# Nanobody designs against an Amycolatopsis anti-sigma factor antagonist

The starting design was a 125-residue nanobody that sat against a mostly helical face of its target, an anti-sigma factor antagonist from Amycolatopsis. All structures and binding changes described here were computational predictions, not observations.

Target sequence: MTSGLTCTWSTPSADTARVEVVGDLEFATAGLLLRLVTDRLADHPGVREVHLDCGEIGFCDSSGLSELLKVHRAVVGTGRRLRLDNRKPALDRLLALTGTARYLTGETTDSRVVRDS

Starting nanobody sequence: EVQLVESGGGLVQPGGSLRLSCAASGVTGRILSMGWFRQAPGKGREFVATHFDLGRSSRTNYADSVKGRFTISRDNAGNSVYLQMNSLRAEDTAVYYCLFEVLSLGGGVYPLNYWGQGTQVTVSS

Folding the sequences together gives this model.
């Protein structure tokens, strides 16, 4: 299938995996990322952190957001941690508008002022 | 238990109109999207339209084959979704299914997909 999505798994260390996600997360590509992640985690029981590299994600619709939530469940449900690295502003805005940013990333999408004194 | 029931299908001549309805019961959690898919005999299920709930706004998408002819909408309570189908053609003949994507908020945020039973649309002279 020639899809608008390419996902590439690598293991930069024994306990860390990286998945580069290139293209669109939409209905036509739904399931591809989840299947890759679940299959590779089964083959790599020592992986404790999974980093999705989101820097080349283009369009993301409701099916794409659902895919990210399912991947989050699949990773975290096994006691592992998920990171969504290199998010572009468009993805951050989608996560903020849908109220899913804290759940998926652990932080807000707005700037923060961390100052005492 | 969540149940979705489609209605409004039937036999219509080319150029005619139909309005499909999908009523949900038992939905708990946040409805992320509501949509319509269709399946002609011997073919795969294909996307028709979605209404994506972005909180204070929404985004609708349509398959190219129906754009300008079909309109997706929802009721105020959010338990029903509609598909207004105008200028119907023979190739629109299919079983139409609704889909609700719902975020369950129990012990986490989980997307759950609920499909209706389907309603037949037949466009024939």
């Amino acid at each position: 299938m020639t899809s608008g999505l390419t996902c590439t798994w690598s293991t930069p260390s024994a306990d860390t995996a990286r998945v580069e996600v290139v293209g669109d997360l939409e209905f036509a590509t739904a399931g591809l990322l989840l299947r890759l992640v679940t299959d590779r985690l089964a083959d790599h029981p020592g992986v404790r952190e999974v980093h999705l590299d989101c820097g080349e994600i283009g369009f993301c619709d409701s099916s794409g957001l659902s895919e990210l939530l399912k991947v989050h469940r699949a990773v975290v449900g096994t006691g592992r941690r998920l990171r969504l690295d290199n998010r572009k502003p468009a993805l951050d805005r989608l996560l903020a508008l849908t109220g899913t940013a804290r759940y998926l990333t652990g932080e807000t999408t707005d700037s923060r002022v961390v100052r005492d004194s | 238990e969540v149940q979705l029931v489609e209605s409004g299908g039937g036999l219509v001549q080319p150029g005619g109109s139909l309005r499909l309805s999908c009523a949900a019961s038992g939905v708990t959690g946040r409805i992320l999207s509501m949509g319509w898919f269709r399946q002609a005999p011997g073919k795969g299920r294909e996307f028709v339209a979605t209404h994506f709930d972005l909180g204070r706004s929404s985004r609708t998408n349509y398959a190219d084959s129906v754009k300008g002819r079909f309109t997706i909408s929802r009721d105020n309570a959010g338990n029903s979704v509609y598909l207004q189908m105008n200028s119907l053609r023979a190739e629109d003949t299919a079983v139409y299914y609704c889909l609700f994507e719902v975020l369950s908020l129990g012990g986490g945020v989980y997307p759950l997909n609920y499909w209706g039973q389907g309603t037949q649309v037949t466009v024939s002279s």

Numbering runs sequentially along each chain and follows no antibody scheme. The nanobody's framework residues Phe37 and Phe47 lay against target Phe27. In CDR1, Arg30 hydrogen-bonded to the backbone of target Thr98, and Leu32 rested on target Ser62 and Leu65. In CDR2, Phe52 covered target Asp61, Ser62, Leu94 and Thr98, while Arg59 hydrogen-bonded to the target's Cys60 backbone. In CDR3, Glu101 hydrogen-bonded to target Ser62, and Val109, Tyr110 and Pro111 lay along the target helix from Ser66 to Arg73. All substitutions below were in the nanobody, each set applied to the running best.

Trial 1. Asp53Pro+Gly55Ser+Arg59Lys+Tyr110Lys underperformed the starting design badly in silico. The variant could not be placed reliably, so any explanation rests on the old contacts. Lysine may not have reproduced Arg59's hydrogen bond to the target's Cys60 backbone, and Lys110 put a positive charge where tyrosine had lain against target Arg73.

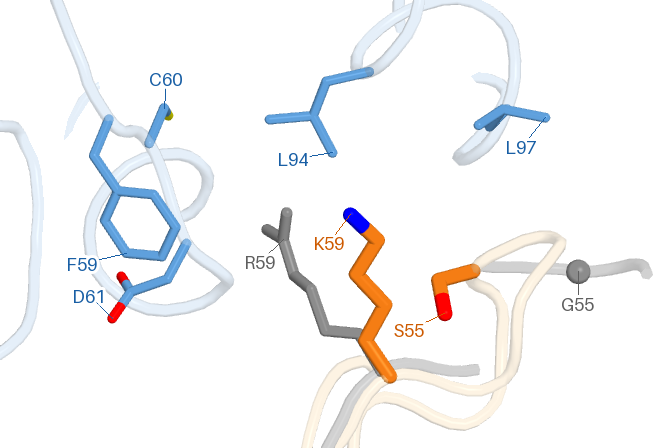
Arg59Lys and Gly55Ser overlaid on the earlier pose near target Phe59, Cys60 and Leu97, with old side chains gray, new ones orange and target residues blue. Here and below, any dashes link polar atoms that lie close in one sampled model; the text counts only contacts that most of the models share.

Trial 2. Arg30Ser+Gly55Ala+Arg56Asp+Pro111Glu was expected to reduce affinity sharply, and no dependable binding mode emerged. Serine was probably too short for Arg30's bond to the target's Thr98 backbone. Glutamate brought a charge to the spot where Pro111 had met target Ser66, Leu69 and Lys70.

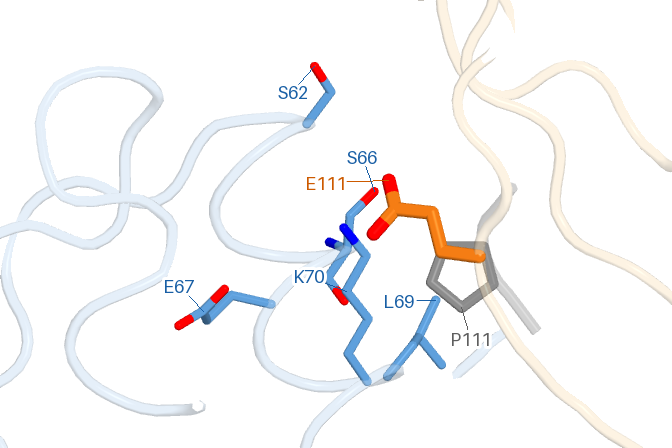
Pro111Glu overlaid on the earlier pose beside target Ser66, Glu67, Leu69 and Lys70.

Trial 3. With Gly55Ser+Arg59Tyr+Glu101Ser+Leu103Tyr, predicted affinity fell steeply and the placement became uncertain. The side chains that had hydrogen-bonded to target Cys60 and Ser62 were both replaced. A bulky ring also took over from nanobody Leu103, which had only grazed target Leu69 and Thr100.

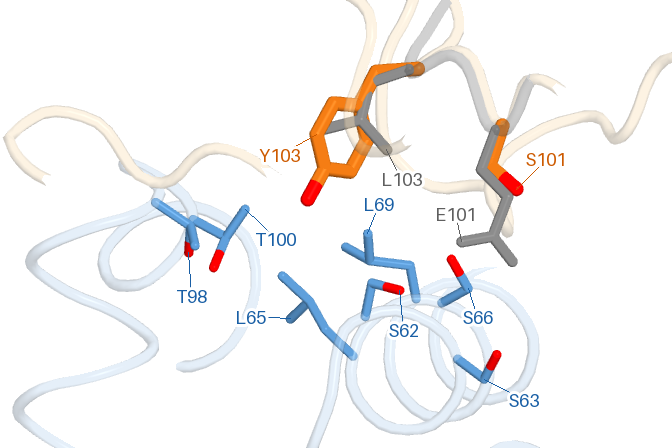
Leu103Tyr and Glu101Ser overlaid on the earlier pose near target Ser62, Leu65, Leu69 and Thr100.

Trial 4. Gly55Thr+Glu101Gln+Gly108Arg+Tyr110Ala fell far short of the running best in silico, with no trustworthy complex. Glutamine could in principle have kept Glu101's bond to target Ser62, but alanine removed the ring that had met target Arg73. Replacing the glycines, which had sat near target Leu97 and Tyr103, may also have strained the loops.

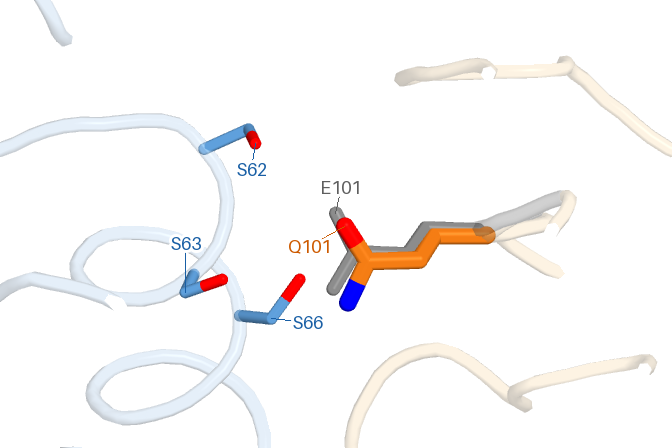
Glu101Gln overlaid on the earlier pose beside target Ser62, Ser63 and Ser66.

Trial 5. A large loss of affinity was predicted for Arg59Phe+Glu101Thr, whose position on the target was unresolved. Phenylalanine's side chain cannot donate a hydrogen bond to the target's Cys60 backbone, and threonine may not have reached target Ser62. Either change could have been responsible.

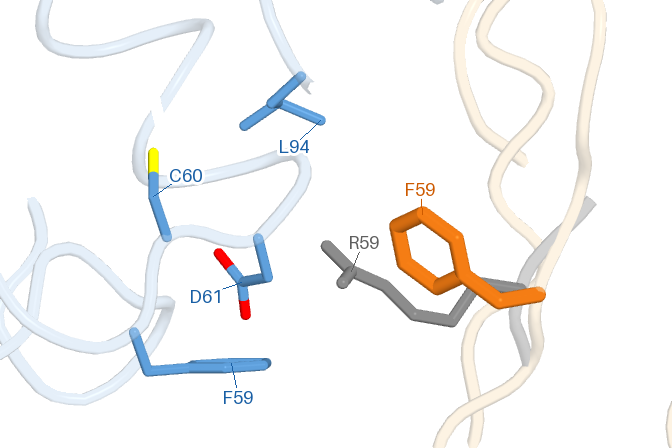
Arg59Phe overlaid on the earlier pose near target Phe59, Cys60, Asp61 and Leu94.

Trial 6. Leu32Ile+Arg59Lys+Leu103Thr+Val109Ile underperformed by a wide margin in silico and gave no reliable docking. The changes were mostly conservative, but isoleucine branches closer to the backbone than Leu32 and may have fitted poorly against target Ser62 and Leu65. Val109's site on target Leu69 and Tyr103 received a larger residue, and Arg59 was again lost.

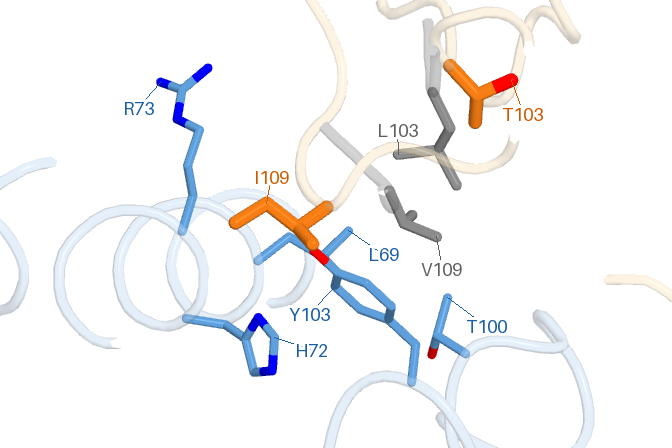
Val109Ile and Leu103Thr overlaid on the earlier pose near target Leu69, Thr100 and Tyr103.

Trial 7. Leu32Ile+Gly55Lys+Gly108Gln+Val109Arg was expected to weaken binding greatly. No credible complex was obtained. Arginine replaced a valine that had nestled against target Leu69 and Tyr103, a plausible mismatch for that hydrophobic patch, although the other substitutions could also have contributed.

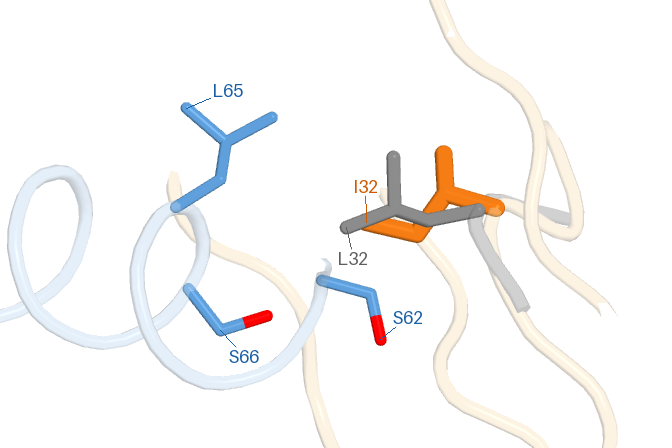
Leu32Ile overlaid on the earlier pose beside target Ser62, Leu65 and Ser66.

Trial 8. Arg30Ser+Asp53Thr+Gly55Ala+Glu101Gln also did much worse in silico, leaving the binding mode undetermined. It removed Arg30's long reach to target Thr98 and altered Glu101, the partner of target Ser62. Asp53 and Gly55 had only brushed the target, so any harm there may have come through the shape of CDR2.

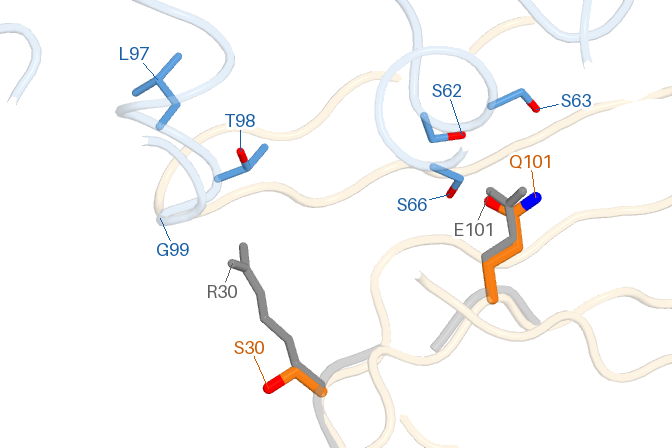
Glu101Gln and Arg30Ser overlaid on the earlier pose near target Ser62, Leu97 and Thr98.

Trial 9. For Leu103Asn+Tyr110His, the prediction was a severe drop in affinity, without a settled placement. Asparagine put a polar group near target Leu69 and Thr100, and histidine offered target Arg73 a smaller ring. Lost nonpolar surface was a possible cause.

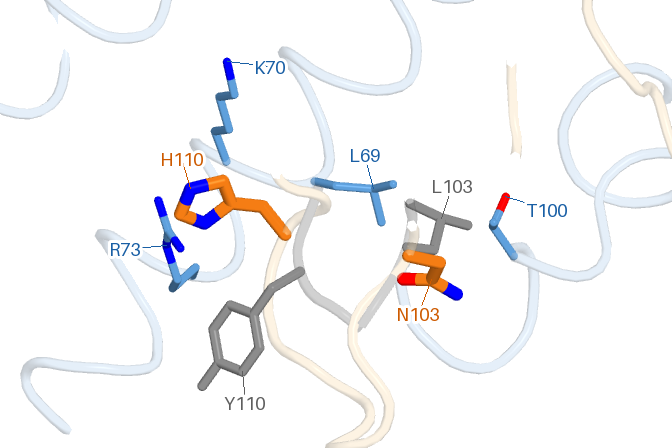
Tyr110His and Leu103Asn overlaid on the earlier pose near target Leu69, Arg73 and Thr100.

Trial 10. Gly108Glu+Pro111Ser left predicted affinity about the same. Glu108 formed a salt bridge with target Arg73, and Ser111 traded proline's contacts with target Ser66, Leu69 and Lys70 for a hydrogen bond to Ser66. Nanobody Leu54 and Leu103 gained contact with target Leu97 and Thr100, respectively, while Tyr110 left target Arg73. Gains and losses apparently cancelled, and the starting design remained the running best.

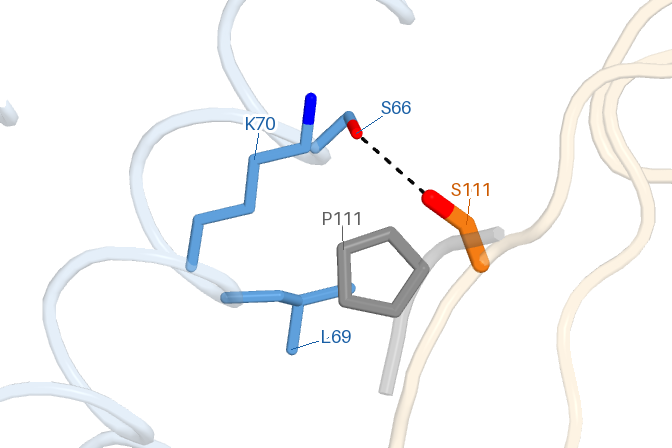
Pro111Ser beside target Ser66, Leu69 and Lys70.

Trial 11. Asp53Ser+Gly55Leu+Tyr110Leu+Pro111Gln was expected to reduce affinity heavily, and its placement was unreliable. It removed both the aromatic ring against target Arg73 and the compact proline against target Leu69. A large side chain in place of Gly55 may also have crowded target Leu97.

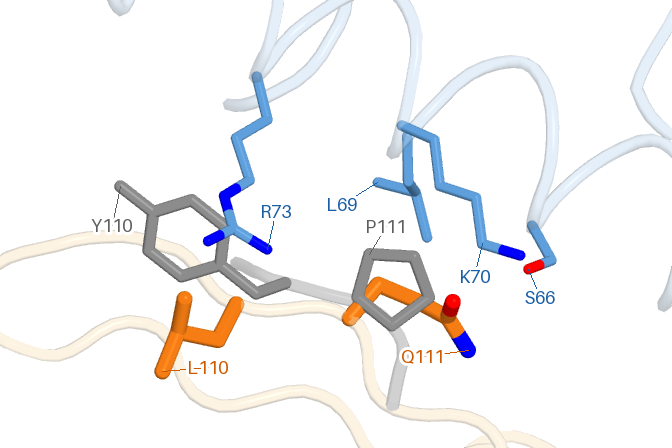
Pro111Gln and Tyr110Leu near target Ser66, Leu69, Lys70 and Arg73.

Trial 12. Glu101Lys+Val109Pro outperformed the starting design in silico and became the running best. Lys101 lay against target Ser62 and Ser63 in place of glutamate's hydrogen bond. Pro109 kept valine's contacts with target Leu69 and Tyr103 but lost the backbone hydrogen bond to the latter. The contacts alone did not explain the gain. Proline may have stiffened CDR3 in a useful shape, though neither substitution was tested alone.

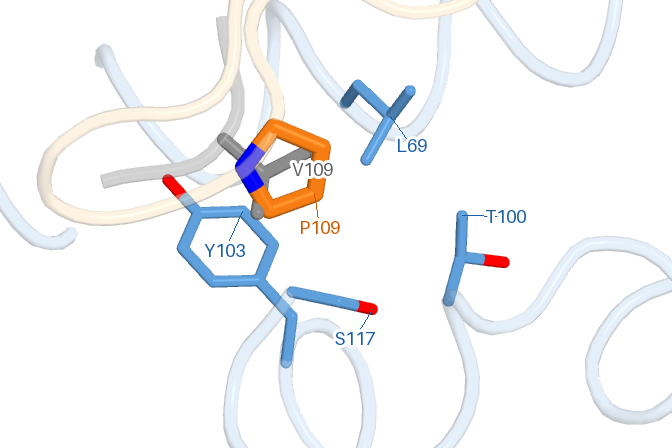
Val109Pro near target Leu69, Thr100 and Tyr103.

Trial 13. Lys101Glu+Leu105Arg+Pro109Val+Pro111Glu lagged far behind the new running best in silico and yielded no convincing complex. It undid both changes from trial 12, charged a position with no steady target contact, and again put glutamate where Pro111 had met target Leu69. Their separate effects could not be distinguished.

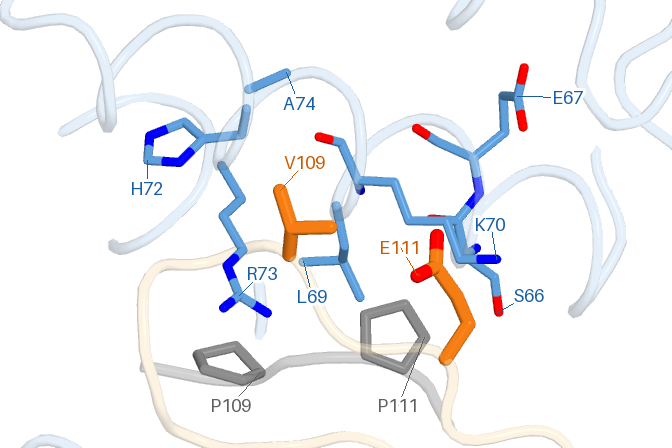
Pro109Val and Pro111Glu overlaid on the earlier pose near target Ser66, Leu69, Lys70 and Arg73.

Trial 14. Ser33Thr+Ser57Thr+Gly106Arg+Pro111Val was expected to enhance affinity, and all four were carried forward. Thr33 kept the hydrogen bond that Ser33 made to target Ser62 in the running best, Thr57 grazed target Phe59, and Arg106 found no steady partner. Val111 rested on target Leu65 and Ser66, whereas proline had met Ser66, Leu69 and Lys70. The pose shifted, bringing nanobody Phe52 onto target Phe59 and nanobody Leu54 onto target Leu94 and Thr98. Arg30 lost its hold on target Thr98, and Leu32 left target Leu65. The new hydrophobic contacts may have outweighed these losses.

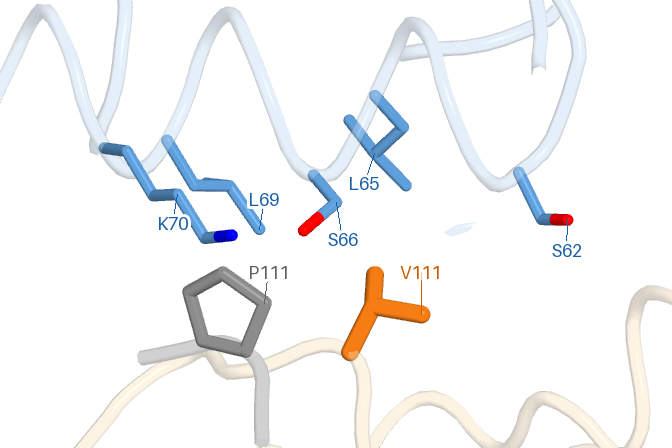
Pro111Val beside target Leu65, Ser66, Leu69 and Lys70.

Trial 15. Lys101Val+Pro109Val underperformed the running best markedly in silico. Val101 only skimmed target Phe27 and Ser62, where lysine had rested on Ser62. Val109 retained proline's contacts with target Leu69 and Tyr103 and its backbone bond to target Arg73, but lost target Thr100. These modest changes hardly accounted for so large a drop, which was consistent with a role for proline in shaping the loop.

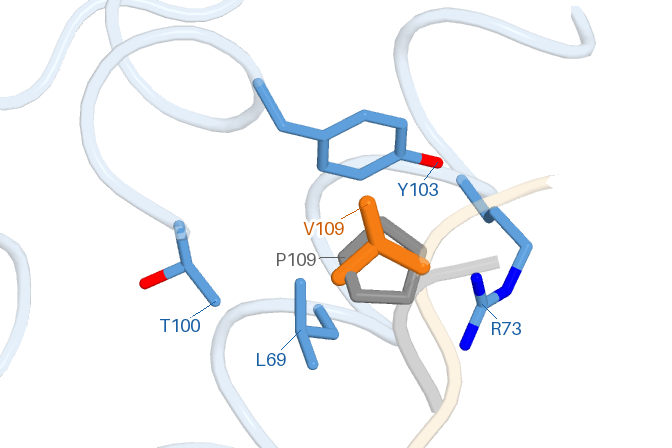
Pro109Val near target Leu69, Arg73, Thr100 and Tyr103.

Trial 16. Predicted affinity declined with Lys101Glu+Leu105Arg. Glu101 regained its hydrogen bond to target Ser62, and Arg105 bonded to the backbone of target Gly99, which leucine had only lightly touched. The added bonds may not have repaid the cost of stripping water from charged groups. Glutamate could also have been disfavored by the nearby target Asp61.

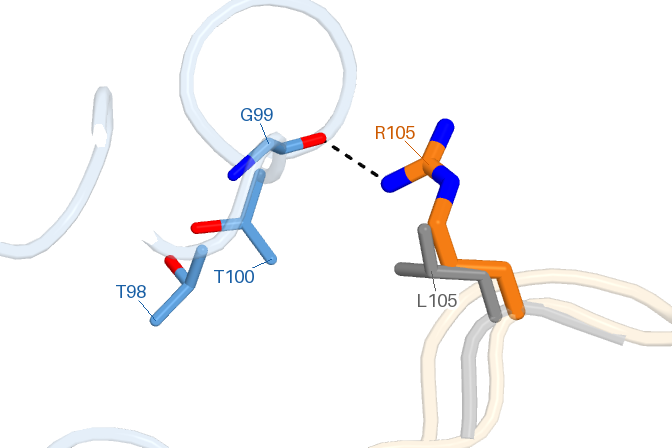
Leu105Arg beside target Thr98, Gly99 and Thr100.

Trial 17. Leu103Val+Tyr110Ile roughly matched the running best in silico and was not kept. The shorter Val103 held target Leu65 and Thr98 but lost Thr100, while Ile110 gave up target Arg73 and merely brushed Leu69. Nanobody Leu32 took over from Leu54 on target Thr98, and nanobody Leu105 settled against target Gly99, perhaps compensating.

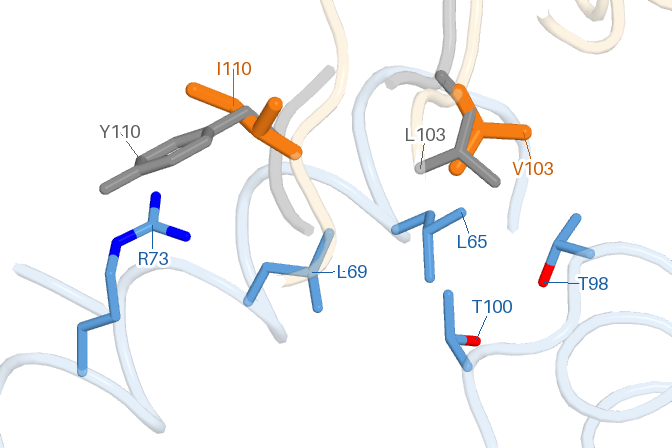
Leu103Val and Tyr110Ile near target Leu65, Leu69, Arg73, Thr98 and Thr100.

Trial 18. Lys101Ser+Tyr110Glu was expected to leave affinity essentially unchanged, so the running best stood. Ser101 made only slight contact with target Ser62. Glu110 grazed target Leu69 and formed no salt bridge with Arg73. Nanobody Leu54 lost target Thr98, and nanobody Arg59 lost a salt bridge with target Asp24. Neither Lys101 nor Tyr110 therefore appeared essential in this pose.

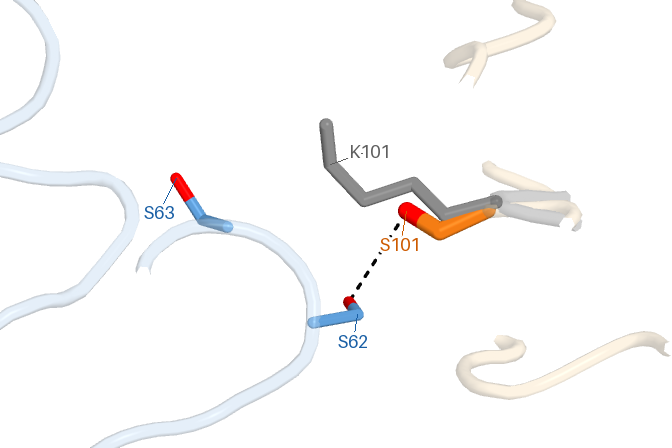
Lys101Ser beside target Ser62 and Ser63.

The best design overall came from trial 14 and carried Ser33Thr+Ser57Thr+Glu101Lys+Gly106Arg+Val109Pro+Pro111Val. It far outperformed the starting design in silico, although its interface was predicted with only moderate confidence.

Final nanobody sequence: EVQLVESGGGLVQPGGSLRLSCAASGVTGRILTMGWFRQAPGKGREFVATHFDLGRTSRTNYADSVKGRFTISRDNAGNSVYLQMNSLRAEDTAVYYCLFKVLSLRGGPYVLNYWGQGTQVTVSS

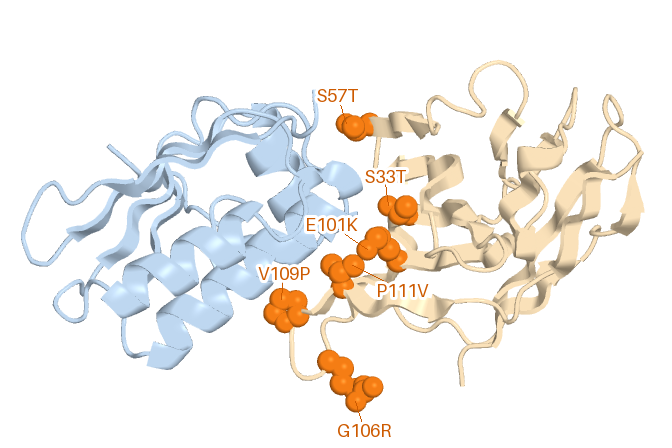
The final complex, with the target pale blue, the nanobody pale orange and side chains that differ from the start as orange spheres.

For this target, the predictions favored nonpolar coverage anchored by polar contacts. Framework Phe37 and Phe47 covered target Phe27, Phe52 covered target Phe59, Asp61 and Ser62, and Leu54 covered target Leu94, Leu97 and Thr98; none of these nanobody residues was varied. In CDR3, compact nonpolar residues suited the helical face: Pro109 against target Leu69, Thr100 and Tyr103, Val111 against target Leu65 and Ser66, and leucine or valine at 103 against target Leu65 and Thr98. The polar anchors were Thr33's hydroxyl at target Ser62, Arg30 at the target's Leu97 backbone, and Arg59 at target Asp24. Nanobody position 101 accepted lysine or serine, and position 110 tolerated non-aromatic residues in the final pose.

The predictions disfavored variants that replaced nanobody Arg30, Leu32, Gly55 or Arg59, put glutamate or glutamine at 111, or returned Pro109 to valine. Each of these changes came with others, so they are cautions and not isolated effects. Extra hydrogen bonds or salt bridges did not reliably improve predicted affinity.